User: A tryptophan sits in a loop of this Streptomyces YrhB domain-containing protein, between a proline and a lysine. What does an antibody Fv need to bind there?

Target: MISKNEALVAARSFVTASLGDQQYTIVMLPEESYERRLCWVVRFDTQESIDSGDPWKGPLTRVVVVPKDGSDVHYPPSPLPLDRYLDMVERGEWPPARNR

Starting Fv: VH: QVQLLESGGKLVKPGGSLRLSCAASGFTGDNPIMIWIRQAPGKGLEWISYISPGGDNIIYADSLMGRFTISRDNAKNSLYLQMNSLRTEDTAVYYCARQEVKRQSDGNLRKEPLHWGQGTLVTVSS VL: DIVMTQSPLSLPVTPGEPASISCRSSQSLLSSNGNTYLEWYLQKPGQSPQLLIYLLFIRESGVPDRFSGSGSGTDFTLKISRVEAEDAGVYYCMQYVDATFTFGGGTKVEIK

A model of the two together, with the target as the first chain:
Amino acid sequence: MISKNEALVAARSFVTASLGDQQYTIVMLPEESYERRLCWVVRFDTQESIDSGDPWKGPLTRVVVVPKDGSDVHYPPSPLPLDRYLDMVERGEWPPARNR
Amino acid sequence: QVQLLESGGKLVKPGGSLRLSCAASGFTGDNPIMIWIRQAPGKGLEWISYISPGGDNIIYADSLMGRFTISRDNAKNSLYLQMNSLRTEDTAVYYCARQEVKRQSDGNLRKEPLHWGQGTLVTVSS
Amino acid sequence: DIVMTQSPLSLPVTPGEPASISCRSSQSLLSSNGNTYLEWYLQKPGQSPQLLIYLLFIRESGVPDRFSGSGSGTDFTLKISRVEAEDAGVYYCMQYVDATFTFGGGTKVEIK
Repeated sequence: MISKNEALVAARSFVTASLGDQQYTIVMLPEESYERRLCWVVRFDTQESIDSGDPWKGPLTRVVVVPKDGSDVHYPPSPLPLDRYLDMVERGEWPPARNR
Repeated sequence: QVQLLESGGKLVKPGGSLRLSCAASGFTGDNPIMIWIRQAPGKGLEWISYISPGGDNIIYADSLMGRFTISRDNAKNSLYLQMNSLRTEDTAVYYCARQEVKRQSDGNLRKEPLHWGQGTLVTVSS
Repeated sequence: DIVMTQSPLSLPVTPGEPASISCRSSQSLLSSNGNTYLEWYLQKPGQSPQLLIYLLFIRESGVPDRFSGSGSGTDFTLKISRVEAEDAGVYYCMQYVDATFTFGGGTKVEIK
């Protein structure tokens, strides 16, 4: 069982690694982050985007999924709406069967 | 509803200068991305320039060769295009447009479609 | 700058028949948030451009369902399943993936 604070730490590490050499100051948003049955949904921003009001001063991806079972931290798959993805995971329907 | 109204288009002689304005009405207090687009008579749409919400990032289309200057006054909700050394090929309808970027329910940012003004005609002729 | 290339330049179509317009970008329009930032516009004679499709395949409100967008990261298609007289005009694709906004050269659809 992963606590909210543990999820925030794992998400920060993941985002930092994912951005690589990009020079953004990552700001975690714990008040906008929330728990689902199987994961934490962690939201973040960049200080540069917050300070300037310019959304281009950061990635357009601003959310991370932290599974409670210790499986890999990841960005939610696109173009699927987040809630739909999370619902499918919770119902055991992810990944969807291929339409043959 | 935000409405964009361009103004300042008129007949000018080659080599002349002209300043276009774009005023937003119904503004909600945000400072969106703003752009200029033009269309010469019988021709396609051509993007001219981009200005960031704070005015600190400005990009021009390569074809303008430094003759045009975009600026904005956020206190007046206004966008400007200063056009210098005008040529007959600059004859066009000039549109301003705005783009919002909205946070989605999933926390990601999404660029919304452009919202266009109605255009103002610039004619460059002897 | 991302170059957008449209084909054909002119497309005469019989009413009731399908139409297909192609657009190609010089680089991927897929963004880090998983969206593909490609729009289609129709400009009817004497009018400003009107939005038909955004984010590759989403129809704008009020656009008939005979219009559909599809494609990959660099190759895109606008289809009209059954062309009607009011569909005449010039169609443009536009990319908005970066801070630049570039248009295709346009496709003139004529009803014959």

Model: That tryptophan is target Trp56, and the site also includes Pro55, Lys57 and the stretch from Leu60 to Val63. All structures and binding outcomes here come from computation, not measurement. Numbering is sequential along each chain. Each variant is compared with the reference, the best design so far.

User: What do VH Gly107Asp, VH Lys111Leu and VL Ser32Tyr do together?

Model: They are predicted to be harmful. Originally VH Gly107 grazes target Arg43 and Arg62, VH Lys111 lies against Trp56, and the VL Ser32 backbone hydrogen-bonds to Thr61. The variant has no reliable placement, so its contacts cannot identify a cause.

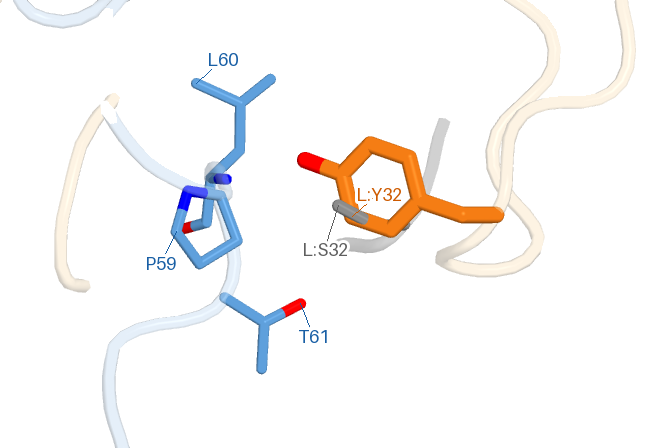
VL Ser32Tyr, laid onto the earlier pose near target Pro59, Leu60 and Thr61, with the old side chain gray, the new one orange and target residues blue. Each close-up shows one of several predicted models, with close polar atoms joined by dashes; the discussion ignores those that don't recur across predictions.

User: And VH Pro32Tyr with VH Leu109Trp?

Model: This variant is predicted to bind more tightly and becomes the reference. In CDR-H3, Trp109 keeps leucine's backbone hydrogen bond to target Leu60 and its contacts with Leu60 and Arg62, while reaching Pro55 too. VH Tyr32 only brushes Trp56, and VH Asn31 now meets Pro55. The broader indole plausibly covers more nonpolar surface, though either mutation could contribute.

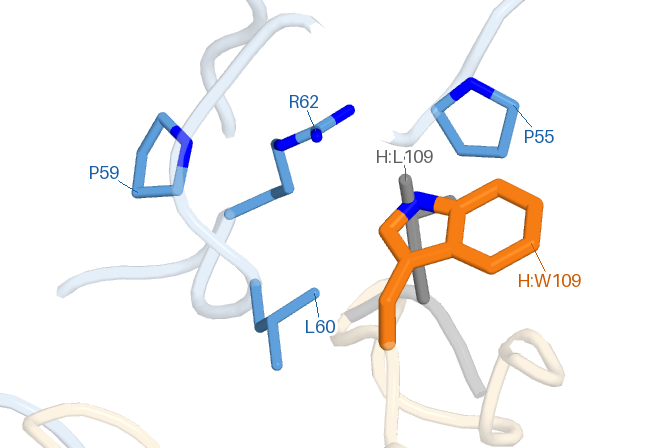
VH Leu109Trp with target Pro55, Pro59, Leu60 and Arg62.

User: How about VH Ile33Leu, Ser52Asn and Val101Leu?

Model: They bring a large predicted gain and are carried forward. VH Leu33 stays against target Trp56, VH Asn52 adds a hydrogen bond to target Asp54, and VH Leu101 extends valine's contact with Pro55 and Trp56 to Leu60. VL Phe57 also meets Pro79. The longer leucine at 101 may fill this hydrophobic patch better, but its share is not isolated.

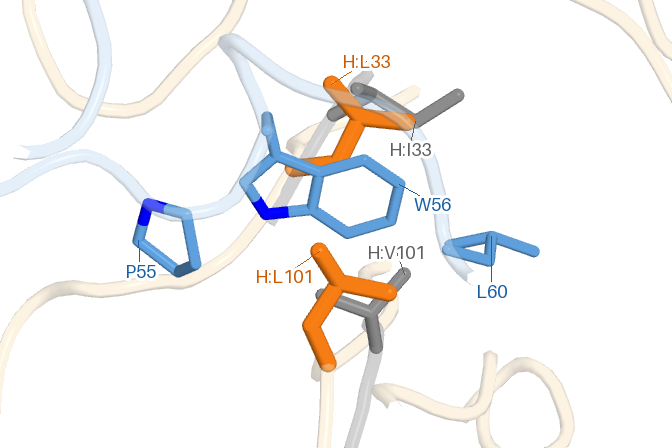
VH Val101Leu and Ile33Leu with target Pro55, Trp56 and Leu60.

User: What about VH Gly54Ser, VH Trp109Tyr and VL Ser32Ile?

Model: They are predicted to be harmless, with no advance on the reference. VH Tyr109 retains tryptophan's contacts, suggesting that either ring fits. VH Ser54 hydrogen-bonds to target Asp54 and VL Ile32 settles against Tyr75, where both predecessors hardly touched, but VL Phe57 leaves Pro79.

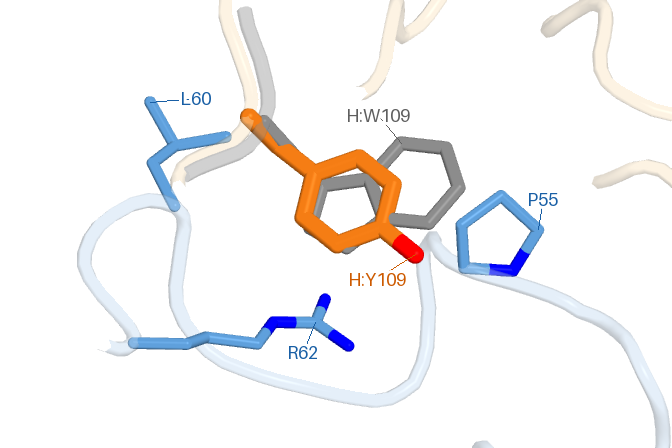
VH Trp109Tyr with target Pro55, Leu60 and Arg62.

User: Suppose VL Ser32Ile comes with VL Asn33Asp?

Model: Predicted binding is essentially unchanged, so the reference stays. In CDR-L1, Ile32 again meets target Tyr75, while Asp33 loosens asparagine's contact with Thr61. The two effects may cancel, or both may be small.

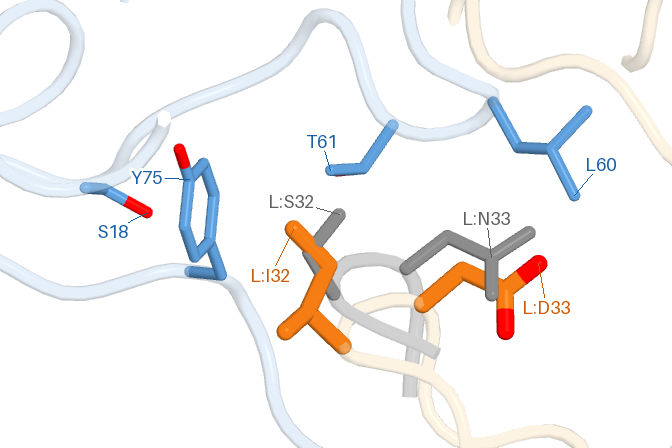
VL Asn33Asp and Ser32Ile with target Ser18, Leu60, Thr61 and Tyr75.

User: What happens with VH Asn31Tyr and VH Gly54Asp?

Model: The pair is predicted to be helpful and makes the new reference. Where VH Asn31 met only Pro55, tyrosine lies along target Gly53, Asp54 and Pro55, hydrogen-bonding to the Ser52 backbone and, through its own backbone, to Trp56. VH Asp54 forms a salt bridge with Lys57, though it sits near the like-charged target Asp54. These additions apparently outweigh losing the VH Asn52 hydrogen bond and a salt bridge from VH Arg103 to target Glu32.

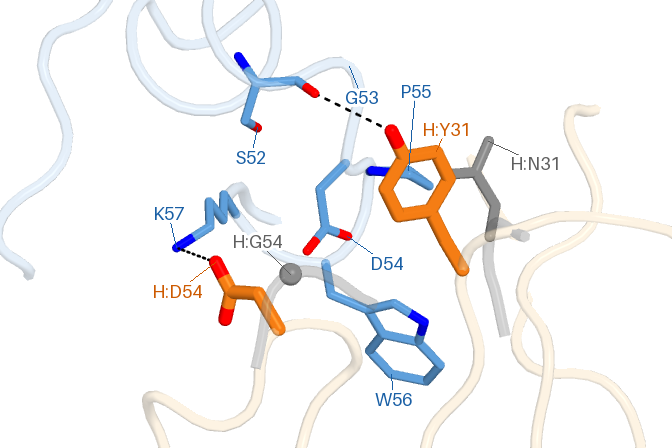
VH Asn31Tyr and Gly54Asp with the target loop from Ser52 to Lys57.

User: And VH Asn108Ser with VL Phe101Tyr?

Model: That is a predicted loss. VH Asn108 touches target Thr61 and Val63 and hydrogen-bonds to the backbone of Arg62 and Val63. The shorter serine loses Val63, although VH Asp106 now touches it. Neither ring at VL 101 steadily contacts the target, making serine the likelier cause.

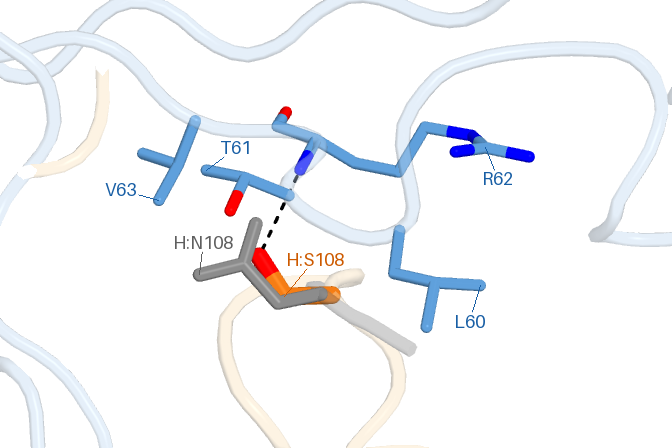
VH Asn108Ser with target Leu60, Thr61, Arg62 and Val63.

User: What do VH Tyr31Phe and VH Pro53Gly do?

Model: The variant is predicted to bind much more weakly. Lacking the hydroxyl, VH Phe31 keeps only target Pro55. VH Gly53 gives up proline's contacts with target Asp54 and Trp56, and the salt bridge from VH Asp54 to Lys57 disappears. Glycine may also loosen CDR-H2, so the hydroxyl alone cannot be blamed.

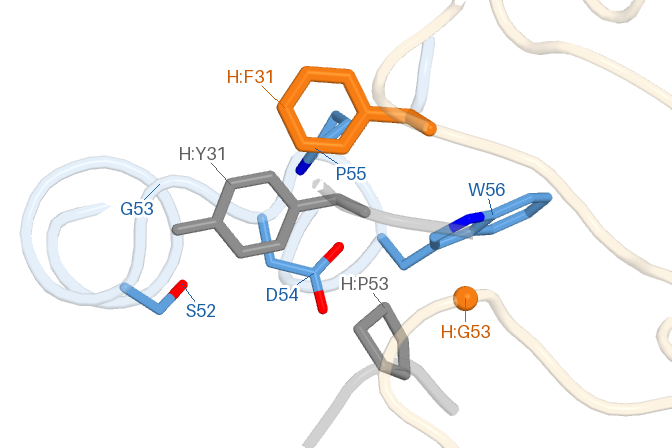
VH Tyr31Phe and Pro53Gly with the target loop from Ser52 to Trp56.

User: How does VH Asn108Met fare alongside VL Ser32Tyr?

Model: The combination is predicted to be harmless, and the reference holds. VH Met108 trades asparagine's hydrogen bonds for nonpolar contact with target Val63 and Pro76, while VH Gly107 picks up a backbone bond to Arg62. VL Tyr32 keeps serine's partners, Thr61 and Tyr75, and adds Pro59 and a hydrogen bond to the Leu60 backbone. These may offset the lost bonds.

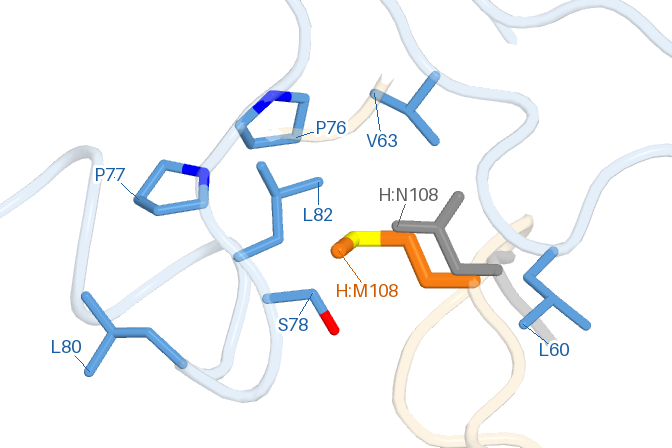
VH Asn108Met with nearby target residues, including Val63, Pro76 and Leu82.

User: What about VH Arg103Tyr with VL Gly34Asn?

Model: Weaker binding is predicted. VH Tyr103 removes a positive charge near target Arg43 but finds no stable partner. VL Asn34 loses glycine's backbone hydrogen bond to Ser78, and neighbouring CDR-L1 contacts rearrange, with VL Tyr37 leaving Leu60. That loop may need glycine's flexibility.

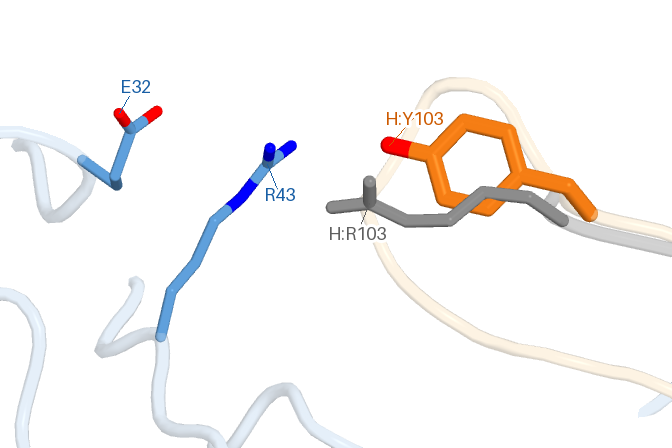
VH Arg103Tyr with target Glu32 and Arg43.

User: And VH Leu33Trp with VH Asn108Ser?

Model: The predicted loss is large. VH Ser108 again loses target Val63. VH Trp33 still meets Trp56, but the pose shifts: VH Tyr31 loses its bond to target Ser52, and VH Gln99 leaves Trp56. Since the earlier serine variant suffers less, the bulky indole probably adds crowding.

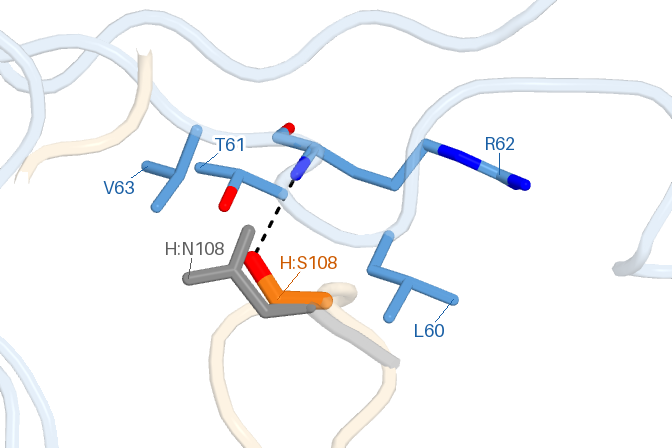
VH Asn108Ser with target Leu60, Thr61, Arg62 and Val63.

User: What comes of VH Pro53Glu and VH Leu101Val?

Model: They are predicted to be very harmful. In the reference, VH Pro53 rests against target Asp54 and Trp56, and VH Leu101 against Pro55, Trp56 and Leu60. The variant has no dependable pose to explain the result. Earlier designs accommodate valine, so suspicion leans toward glutamate replacing a rigid proline beside an acidic residue.

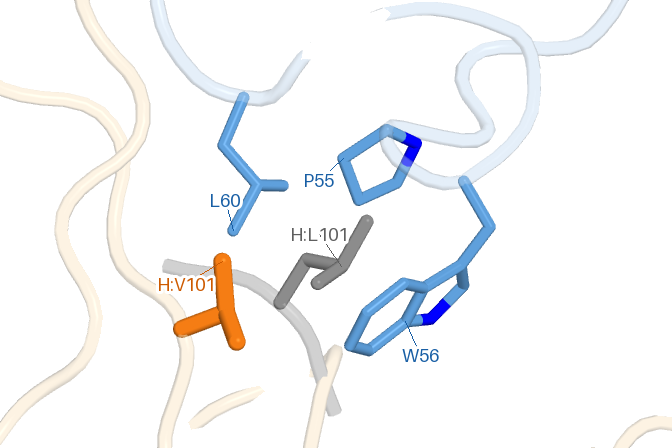
VH Leu101Val with target Pro55, Trp56 and Leu60.

User: How about VH Gly107Ala and VL Ser32Arg?

Model: This variant is predicted to bind more weakly. VH Ala107 makes firmer contact than glycine with target Arg43 and Arg62, but VH Asn108 loses Val63. VL Arg32 stays against Tyr75 and swaps a hydrogen bond to Thr61 for one to Ser18. Even a methyl group may displace this part of CDR-H3, though arginine could share the cost.

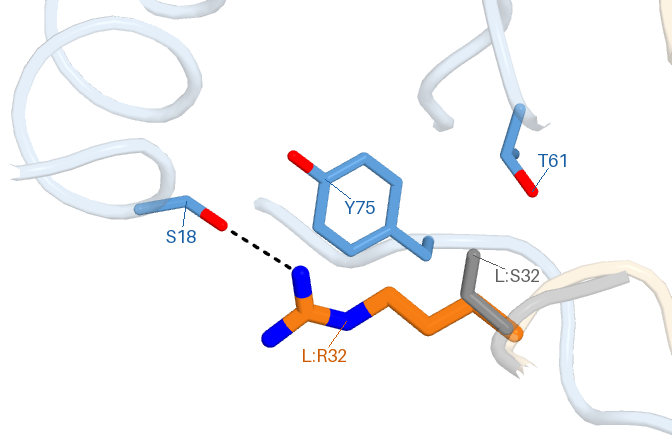
VL Ser32Arg with target Ser18, Thr61 and Tyr75, the old binder laid onto the new pose.

User: And VH Tyr32Trp with VL Tyr37Arg?

Model: Much weaker binding is predicted. Either ring at VH 32 only skims target Trp56. VL Tyr37 lies against Leu60, which arginine scarcely reaches, and VL Ser32 leaves Tyr75. A charged group probably suits that leucine poorly, although the tryptophan's effect cannot be separated.

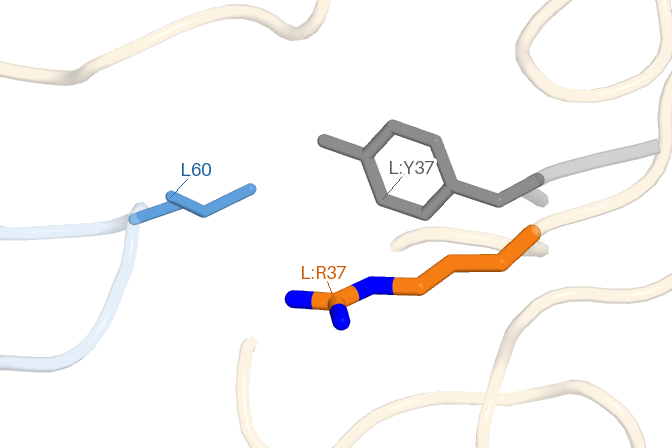
VL Tyr37Arg with target Leu60.

User: What do VH Asp56Glu and VH Asn108Glu do?

Model: They give a large predicted loss. VH Glu56 keeps the charge but loses the salt bridge to target Lys57, suggesting that length matters. VH Glu108 abandons Thr61, Arg62 and Val63 for a hydrogen bond to Ser78. It lacks both asparagine's hydrogen-bond donor and methionine's nonpolar tip.

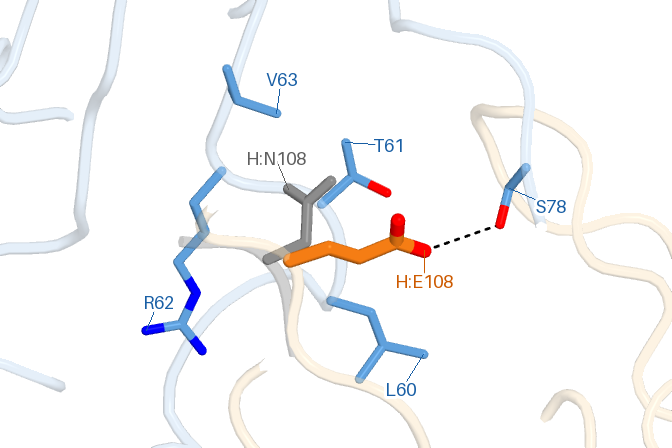
VH Asn108Glu with target Leu60 to Val63 and Ser78.

User: What about VL Asn35Tyr and VL Phe57Asp?

Model: They are predicted to be harmless, leaving the reference in place. VL Tyr35 exchanges a hydrogen bond to target Ser78 for contact with Pro79, which VL Asp57 no longer touches. One ring may simply stand in for the other.

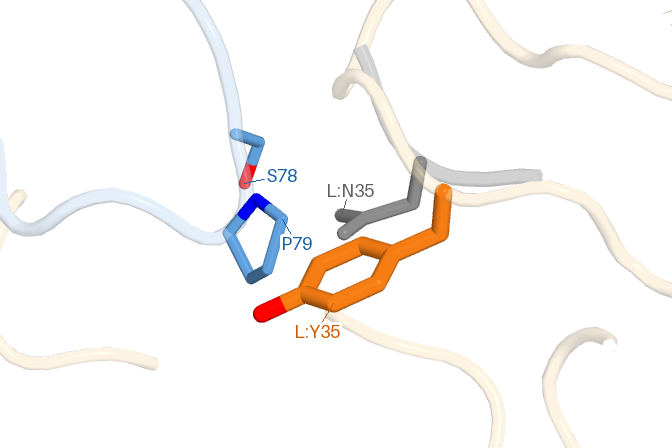
VL Asn35Tyr with target Ser78 and Pro79.

User: And VH Asp54Phe with VL Ser32Asn?

Model: These are predicted to be harmful. VH Phe54 lies against target Gly53 and Asp54 but forfeits the Lys57 salt bridge, while VH Tyr31 loses its hold on target Ser52, Gly53 and Asp54. The two rings may compete for one surface. VL Asn32 moves from Thr61 and Tyr75 to Ser18.

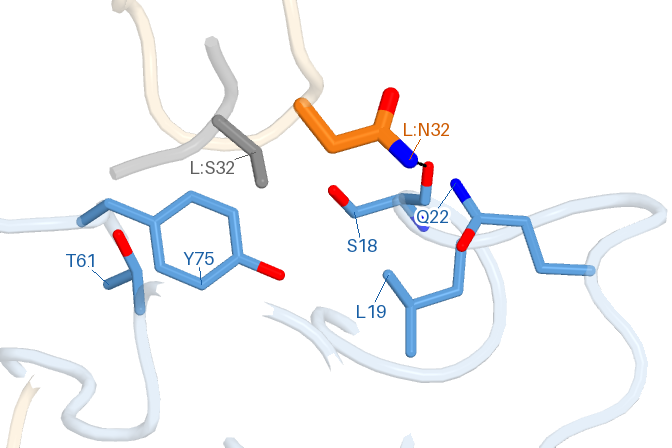
VL Ser32Asn with nearby target residues, including Ser18, Thr61 and Tyr75.

User: Which design is best overall?

Model: The one carrying VH Asn31Tyr, Pro32Tyr, Ile33Leu, Ser52Asn, Gly54Asp, Val101Leu and Leu109Trp, with VL unchanged. It is predicted to bind much more tightly than the start, with a confidently modelled interface.

Final Fv: VH: QVQLLESGGKLVKPGGSLRLSCAASGFTGDYYLMIWIRQAPGKGLEWISYINPDGDNIIYADSLMGRFTISRDNAKNSLYLQMNSLRTEDTAVYYCARQELKRQSDGNWRKEPLHWGQGTLVTVSS VL: DIVMTQSPLSLPVTPGEPASISCRSSQSLLSSNGNTYLEWYLQKPGQSPQLLIYLLFIRESGVPDRFSGSGSGTDFTLKISRVEAEDAGVYYCMQYVDATFTFGGGTKVEIK

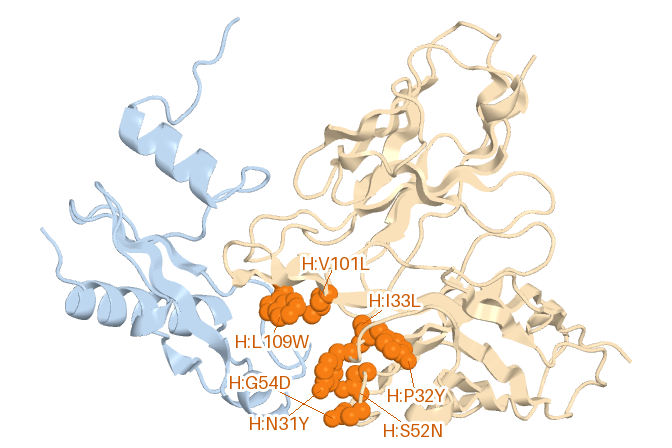
The final complex, with the target pale blue, the binder pale orange and side chains that differ from the start as orange spheres.

User: So what does this target want from a binder?

Model: The predictions favor nonpolar cover for target Pro55, Trp56 and Leu60: leucines at VH 33 and 101, proline at VH 53, tryptophan or tyrosine at VH 109, and tyrosine at VL 37. Around that patch, they favor VH Tyr31 along the loop beginning at target Ser52, and aspartates at VH 54 and 56 for Lys57. VH 108 does best when it reaches target Val63, with asparagine's hydrogen bonds or, alongside VL Tyr32, methionine's nonpolar contact. The contacts near target Tyr75 and Pro79 seem more forgiving.

Because the mutations come in groups, the warnings are inferences. The predictions argue against replacing VH Pro53 or the glycines at VH 107 and VL 34, placing bulky rings at VH 33 or 54, putting arginine at VL 37, lengthening VH Asp56, or using serine or glutamate at VH 108.